# Minibinder variants against a phage gp6-like head-tail connector protein

The target was the phage gp6-like head-tail connector protein from Erythrobacteraceae.

Target sequence: MPPDLSGQPLGELKQWLAISTTGEDALLIRLLDTAWQVCLQFTGLSATGWSDLDEALRHGIVRFAAHQYRERDADGGHLPTSIAALWRPYRMVRL

Starting binder sequence: SNAARVRRLLALSQKNKIAVLDFAIQKLENKPDADPEDLDWVEETREAVKRDPNSELYRLFLVNLSSADLKALDEYGKRVAAQ

Computed backbone of the complex, before any changes:
């Protein structure tokens, strides 16, 4: 079940992007949902809510959603190295 | 203990740390269900160690291994260090 991203996560993303209107809320929520799924896939964590994630994971989700918003014409699906670094301590490597 | 294994792997020479990381890459390349992100991480760590044998990426890699994988790398590290 996807978390409710329309509250605090949306607010944090809008603050990061300096957006003060609501016209793009649906797009921003979709970008957050994508970033949430990428974070869980990357780390392998089983989380059901925003409050279940440590701050570094939440920050990375907001930053990745912002990255995708700004880079819509480029390969915005690629996980930037700086965001992967935030999440790496939570990922168990499987050899 | 896993702490001892990490300490030994951290104490290896730059050359031998790279050999351990090459061993890890080979394990992933031979694994049919390997996550490409794990391969990317090990390769990034290898390049970081080439630039700086004391790279924090190497420590982060080691502490995020299962006990079984850490044991395998520690045993390989001992073999290359003995050569």
């Amino acid at each position: 079940m996807p978390p409710d991203l329309s509250g605090q996560p949306l607010g944090e993303l809008k603050q990061w992007l300096a957006i003060s209107t609501t016209g793009e809320d649906a797009l921003l929520i979709r970008l957050l949902d994508t970033a949430w799924q990428v974070c869980l896939q990357f780390t392998g964590l089983s989380a059901t809510g925003w409050s279940d994630l440590d701050e570094a994971l939440r920050h990375g989700i907001v930053r990745f959603a912002a990255h995708q918003y700004r880079e819509r014409d480029a390969d915005g699906g690629h996980l930037p190295t700086s965001i992967a670094a935030l999440w790496r301590p939570y990922r168990m490597v499987r050899l | 203990s896993n702490a001892a294994r990490v300490r030994r792997l951290l104490a290896l020479s730059q050359k031998n740390k790279i050999a351990v990381l090459d061993f890890a890459i080979q394990k992933l390349e031979n694994k049919p269900d390997a996550d490409p992100e794990d391969l990317d991480w090990v390769e990034e760590t290898r390049e970081a160690v080439k630039r700086d044998p004391n790279s924090e990426l190497y420590r982060l890699f080691l502490v995020n291994l299962s006990s079984a994988d850490l044991k395998a790398l520690d045993e390989y590290g001992k073999r290359v260090a003995a050569q």

All structures and binding outcomes described here were computed, and none has been measured.

## D35E+N64I+D69I

In predicted binding, D35E+N64I+D69I made the binder inferior to the starting design, which remained the working design. Binder D35 had formed a salt bridge with target R91, while N64 and D69 had hydrogen-bonded to the backbones of target V93 and L95, respectively. The variant could not be placed reliably, and no single substitution could be blamed.

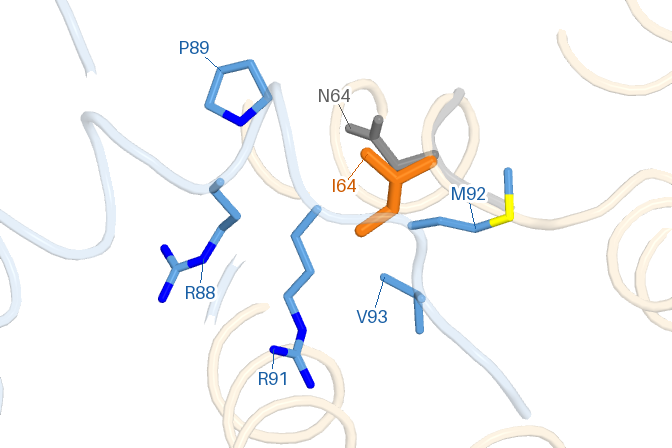
N64I overlaid on the earlier pose near target R91 and V93, with the old side chain gray, the new one orange and target residues blue. Here and below, any dashes link polar atoms that lie close in one sampled model; only those that persist from model to model count as bonds in the text.

## D69W

The computed effect of D69W was unfavorable for binding. Binder D69, in helix 5, had rested against the target's last residue, L95, and hydrogen-bonded to its backbone. No dependable pose emerged, perhaps because the bulky indole could not reproduce that polar contact.

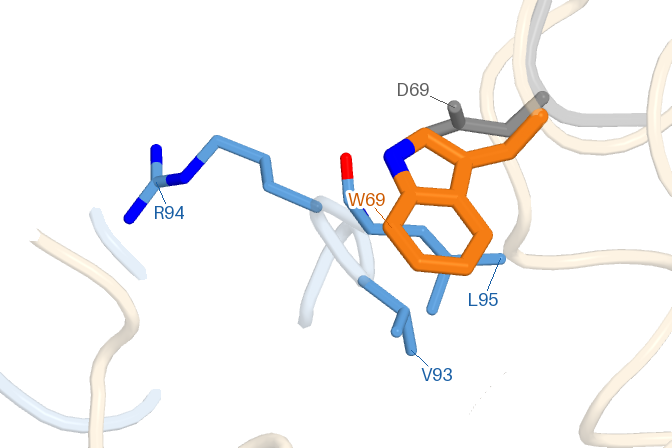
D69W overlaid on the earlier pose near target V93, R94 and L95.

## L28S+K31N+E37K

With L28S+K31N+E37K, the binder was expected to bind less tightly. Binder L28 and K31 had flanked target L95, K31 also bonding to the R94 backbone, and binder E37 had touched target F42. The new arrangement was uncertain, but lost nonpolar surface or a charge reversal near the target's arginines could have contributed.

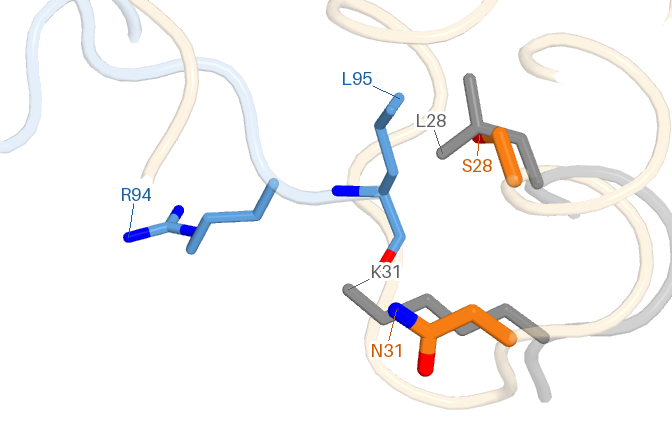
K31N and L28S overlaid on the earlier pose near target R94 and L95.

## E44M

E44M was a predicted regression from the working design. Binder E44, in helix 3, had formed a salt bridge with target R88. Neutral methionine cannot pair charges, which may explain why the complex was no longer well defined.

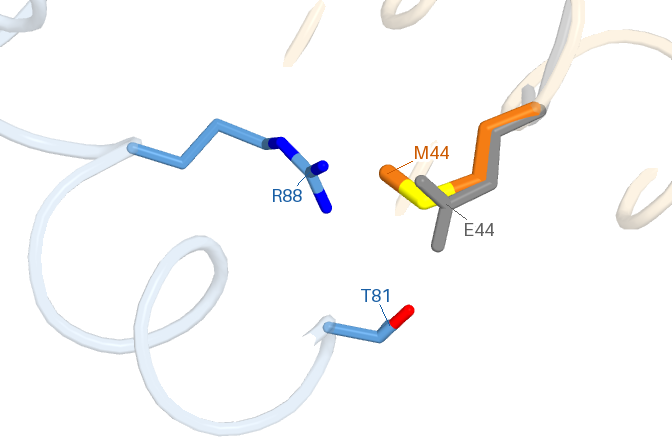
E44M overlaid on the earlier pose near target T81 and R88.

## K27M

Incorporating K27M left predicted affinity about the same, and it was not kept. Both side chains lay against target L95 from binder helix 2, suggesting that lysine's hydrocarbon stem mattered more here than its charge.

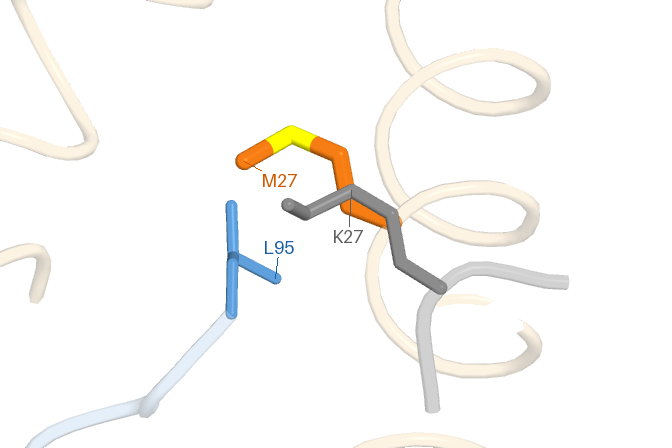
K27M beside target L95.

## A24I+E44Y+D69I

Variant A24I+E44Y+D69I showed a loss in predicted affinity. Binder A24 and D69 had contacted target L95, and binder E44 had paired with target R88. Without a trustworthy pose, crowding around L95 could not be distinguished from the loss of either acid.

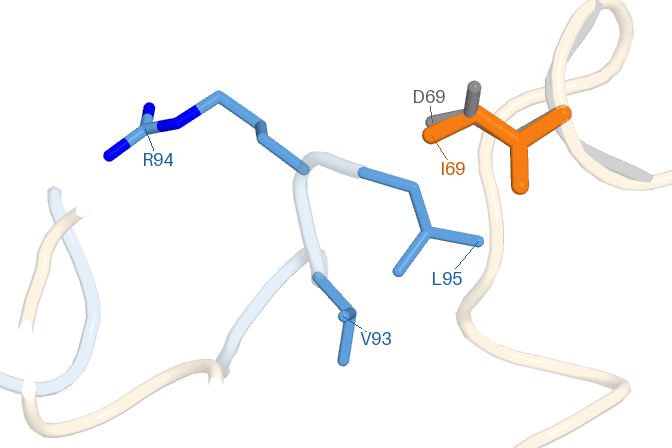
D69I overlaid on the earlier pose near target V93, R94 and L95.

## L28V+K31A+L73N

For modelled binding, L28V+K31A+L73N was inferior to the working design. All three original binder residues had surrounded target L95, and K31 had bonded to the target's R94 backbone. Shorter or more polar replacements plausibly eroded this pocket, although their contacts could not be established.

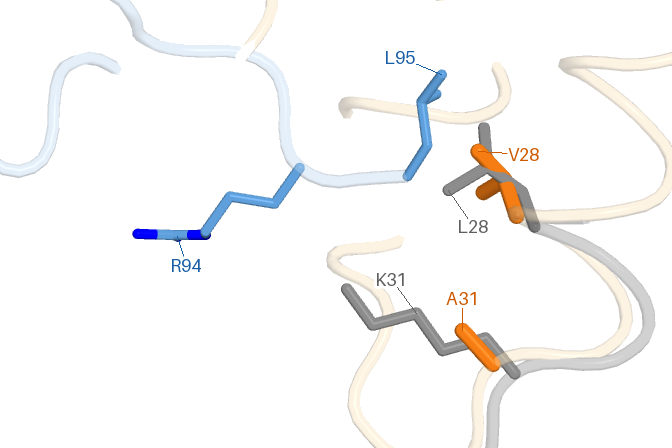
K31A and L28V overlaid on the earlier pose near target R94 and L95.

## D38W

D38W had an unfavorable predicted effect on binding. From helix 3, binder D38 had formed a salt bridge with target R91, touched V93 and hydrogen-bonded to the R94 backbone. Tryptophan removed the carboxylate and added bulk, either of which might explain the lack of a reliable pose.

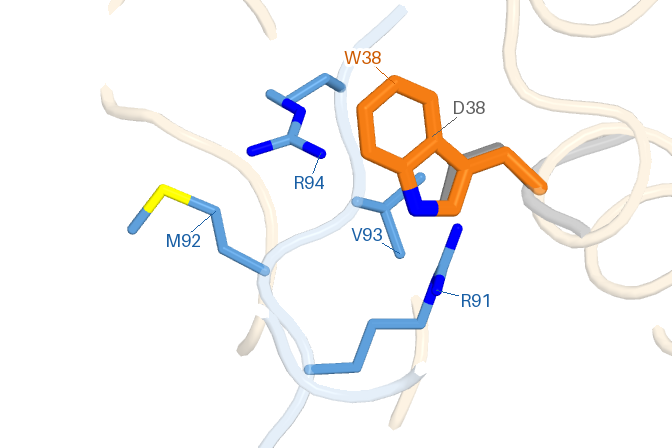
D38W overlaid on the earlier pose near target R91, V93 and R94.

## N64D

With N64D, weaker binding was expected. Binder N64, in helix 4, had leaned on target R91 and shared a backbone-to-backbone hydrogen bond with V93. Aspartate is similar in size, so its charge was a possible cause, but the variant's uncertain placement left this unresolved.

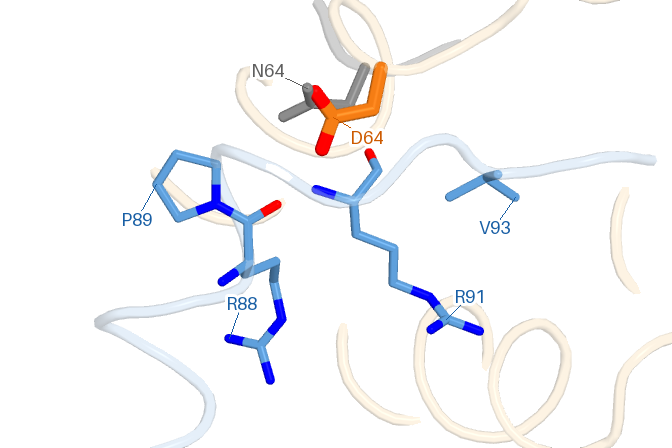
N64D with target R88, P89, R91 and V93.

## D38Y

D38Y marked a computed step back from the working design. Like tryptophan, tyrosine could not replace the binder's salt bridge to target R91, and it gave no convincing pose. Both results suggested that a small acid suited this site better than an aromatic ring.

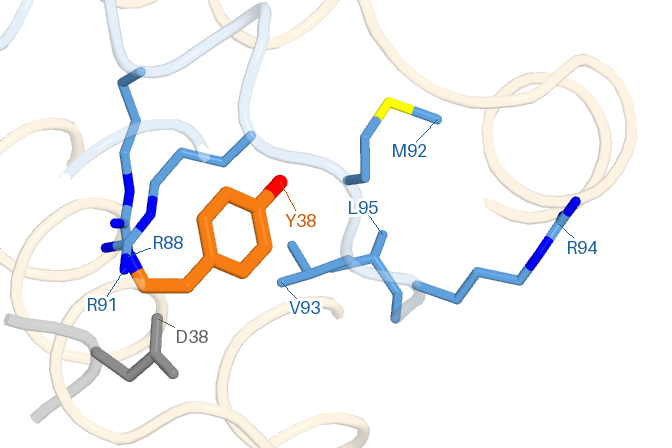
D38Y with target R91, V93 and R94.

## K31R

Introducing K31R made little difference to predicted affinity, so lysine stayed. In this binder loop, arginine kept the contacts with target R94 and L95 and added a hydrogen bond to the L95 backbone, while binder E37 gained a salt bridge to target R88. The new arginine's closeness to the positive charge of target R94 may have offset those gains.

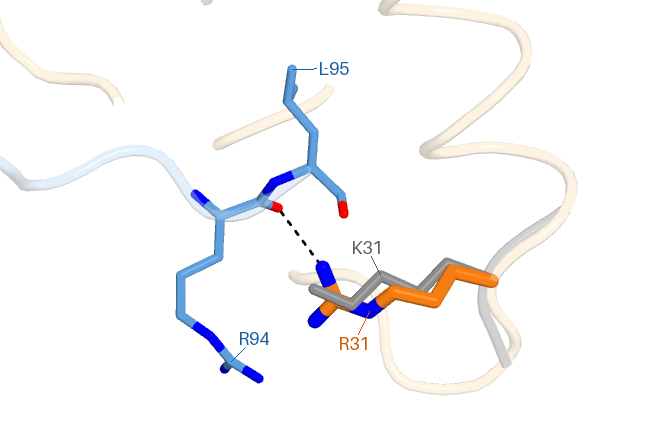
K31R near target R94 and L95, with the old binder overlaid on the new pose.

## A4R

Variant A4R showed essentially no change in computed affinity and was set aside. Neither residue at this position in binder helix 1 made persistent contact with the target.

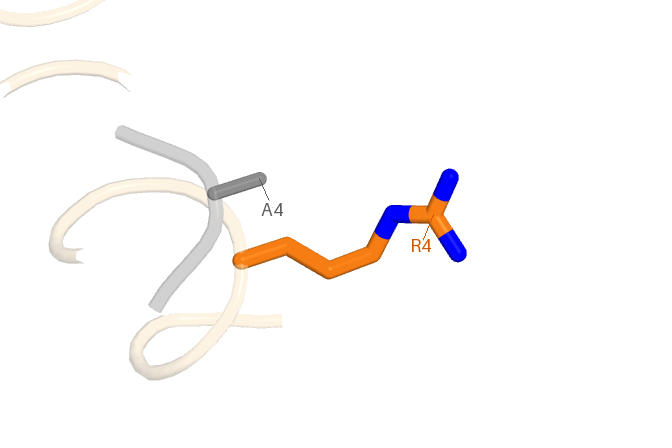
A4R, with no target residue near enough to draw.

## L73I

In predicted binding, L73I was on par with the working design and was not adopted. Both isomers touched target L95 from binder helix 5, so this side of the pocket apparently tolerated a different nonpolar shape.

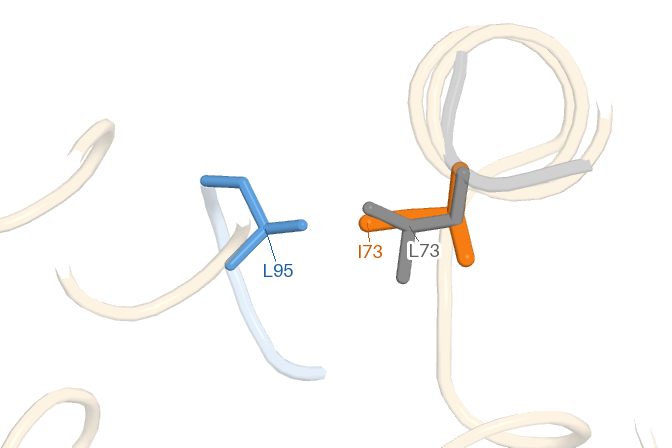
L73I near target L95, with the old binder overlaid on the new pose.

## L57Q

The predicted effect of L57Q was strongly favorable for binding, and this variant became the working design. Binder L57, in helix 4, had only grazed target R88, and glutamine made no lasting target contact. Elsewhere, binder E37 gained a salt bridge with target R88, and binder N64 exchanged its packing against target R91 for a hydrogen bond to that residue's backbone. Removing the leucine may have let neighbors settle better, but these contacts did not fully explain so large a gain.

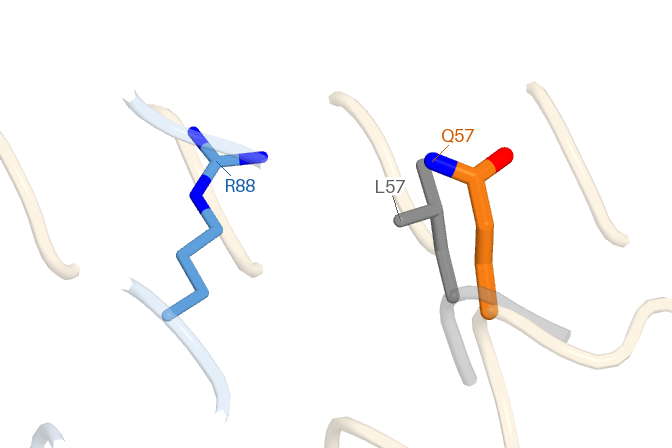
L57Q near target R88.

## D40I

With D40I, the binder was expected to bind less tightly than the L57Q working design. In binder helix 3, isoleucine packed against target R88, which aspartate had scarcely reached. However, binder W41 shifted from target R91 to P89, and binder N64 lost its hydrogen bond to the R91 backbone. These changes, or the lost negative charge, may have outweighed the new packing.

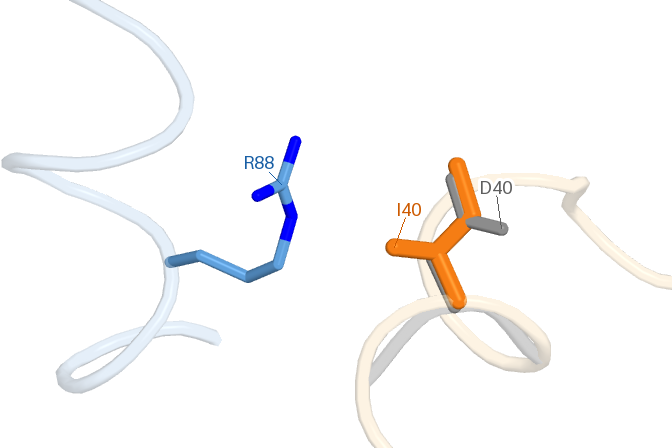
D40I near target R88, with the old binder overlaid on the new pose.

## W41F

W41F was a large predicted regression from the working design. Binder W41, in helix 3, had lain against target R88, R91 and V93, whereas phenylalanine touched P89 in place of R91. Binder V42 gained contact with target V93, but binder E37 left target F42, and binder N64 lost its hydrogen bonds to the R91 and V93 backbones. The smaller ring may have seated the target less well.

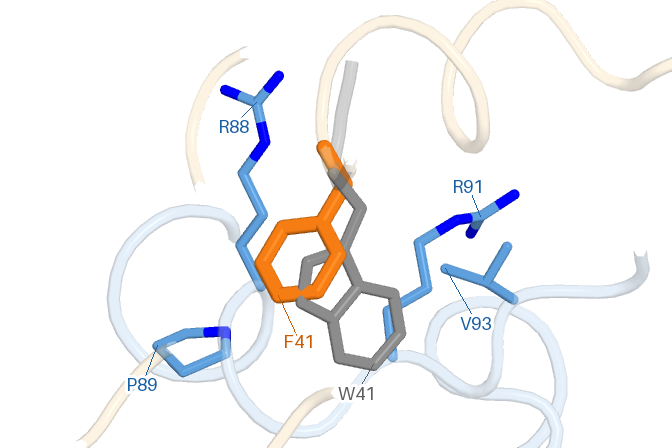
W41F near target R88, P89, R91 and V93, with the old binder overlaid on the new pose.

## W41T

Incorporating W41T boosted predicted affinity, and it joined L57Q in the working design. Threonine retained contact with target R88, R91 and V93, while binder D40 and E44 gained packing against R88, and binder V42 against V93. A compact side chain perhaps let helix 3 approach more closely. Binder N64 lost hydrogen bonds to the target backbone at P89, R91 and V93, so similar losses alone could not explain the W41F result.

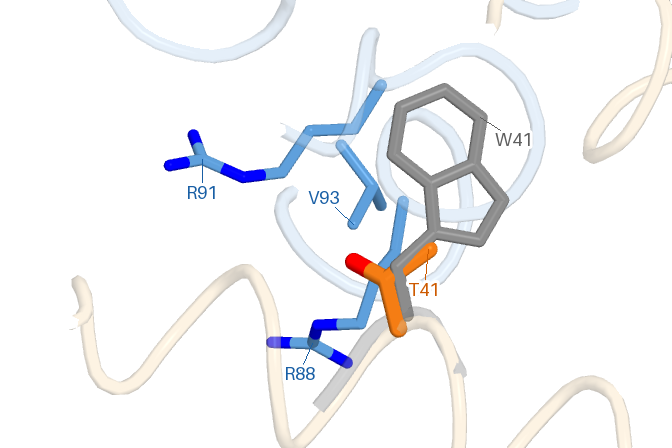
W41T near target R88, R91 and V93, with the old binder overlaid on the new pose.

## D40Y+L60I+N64V

Variant D40Y+L60I+N64V brought no appreciable change in predicted affinity and was not carried forward. Binder positions 40, 60 and 64 still met target R88, Y90 and M92, respectively, although binder L65 lost contact with target L95. Each substitution may have been tolerated, or opposing effects may have cancelled.

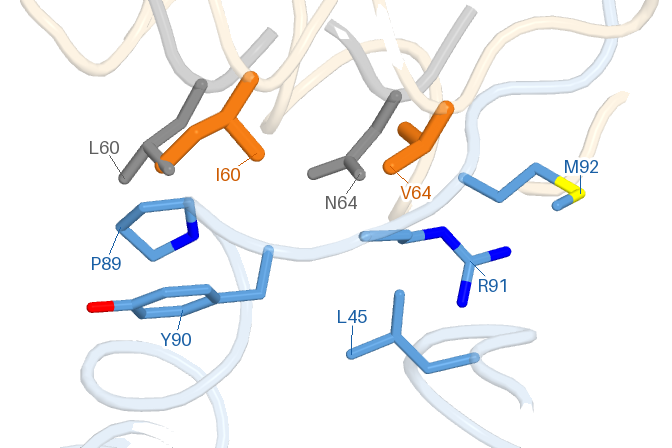
N64V and L60I with target P89, Y90 and M92.

## D40I+Q57R+V63T

In predicted binding, D40I+Q57R+V63T was superior to the working design and replaced it. Binder I40 and R57 lay against target R88 and P89, respectively, as their predecessors had, and position 63 still made no consistent contact. The contacts therefore did not explain the gain. D40I had been unfavorable beside W41, so either T41 changed its effect or the other substitutions compensated.

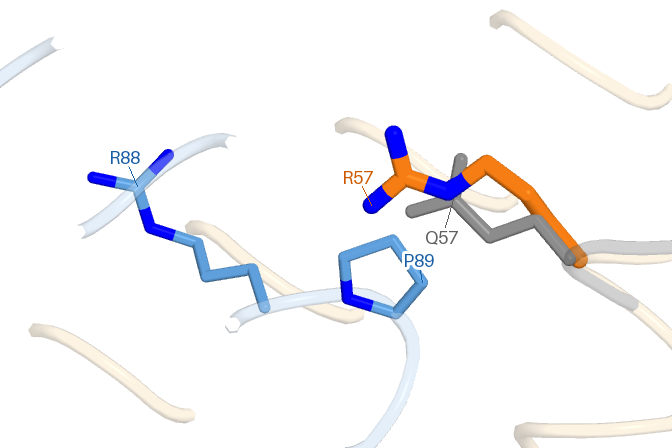
Q57R near target R88 and P89.

## D40I+W41T+L57R+V63T

The best design overall carried these four substitutions and was predicted to bind far better than the start, with a confidently modelled interface.

Final sequence: SNAARVRRLLALSQKNKIAVLDFAIQKLENKPDADPEDLITVEETREAVKRDPNSERYRLFLTNLSSADLKALDEYGKRVAAQ

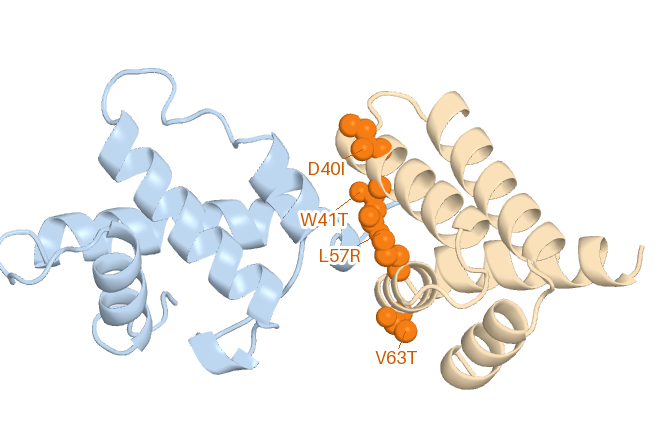
The final complex, with the target pale blue, the binder pale orange and side chains differing from the start as orange spheres.

## What the predictions favored

The predictions favored a binder that held the target's C-terminal stretch through nonpolar packing and complementary charge. Binder A24, K27, L28, L65 and L73 enclosed target L95, with methionine tolerated at 27 and isoleucine at 73, while binder V42, F61 and L65 covered target V93. Binder acids met the arginines, D35 and D38 pairing with target R91, and E37 and E44 with target R88. Binder K31, D38, N64 and D69 supplied hydrogen bonds to the target backbone.

At binder position 41, compact threonine was preferred to either aromatic residue. At 57, polar glutamine was much preferred to leucine, while arginine was supported only in combination. The predictions argued against phenylalanine at 41, aromatics at 38, methionine at 44, aspartate at 64 and tryptophan at 69, and more tentatively against shrinking the side chains around target L95.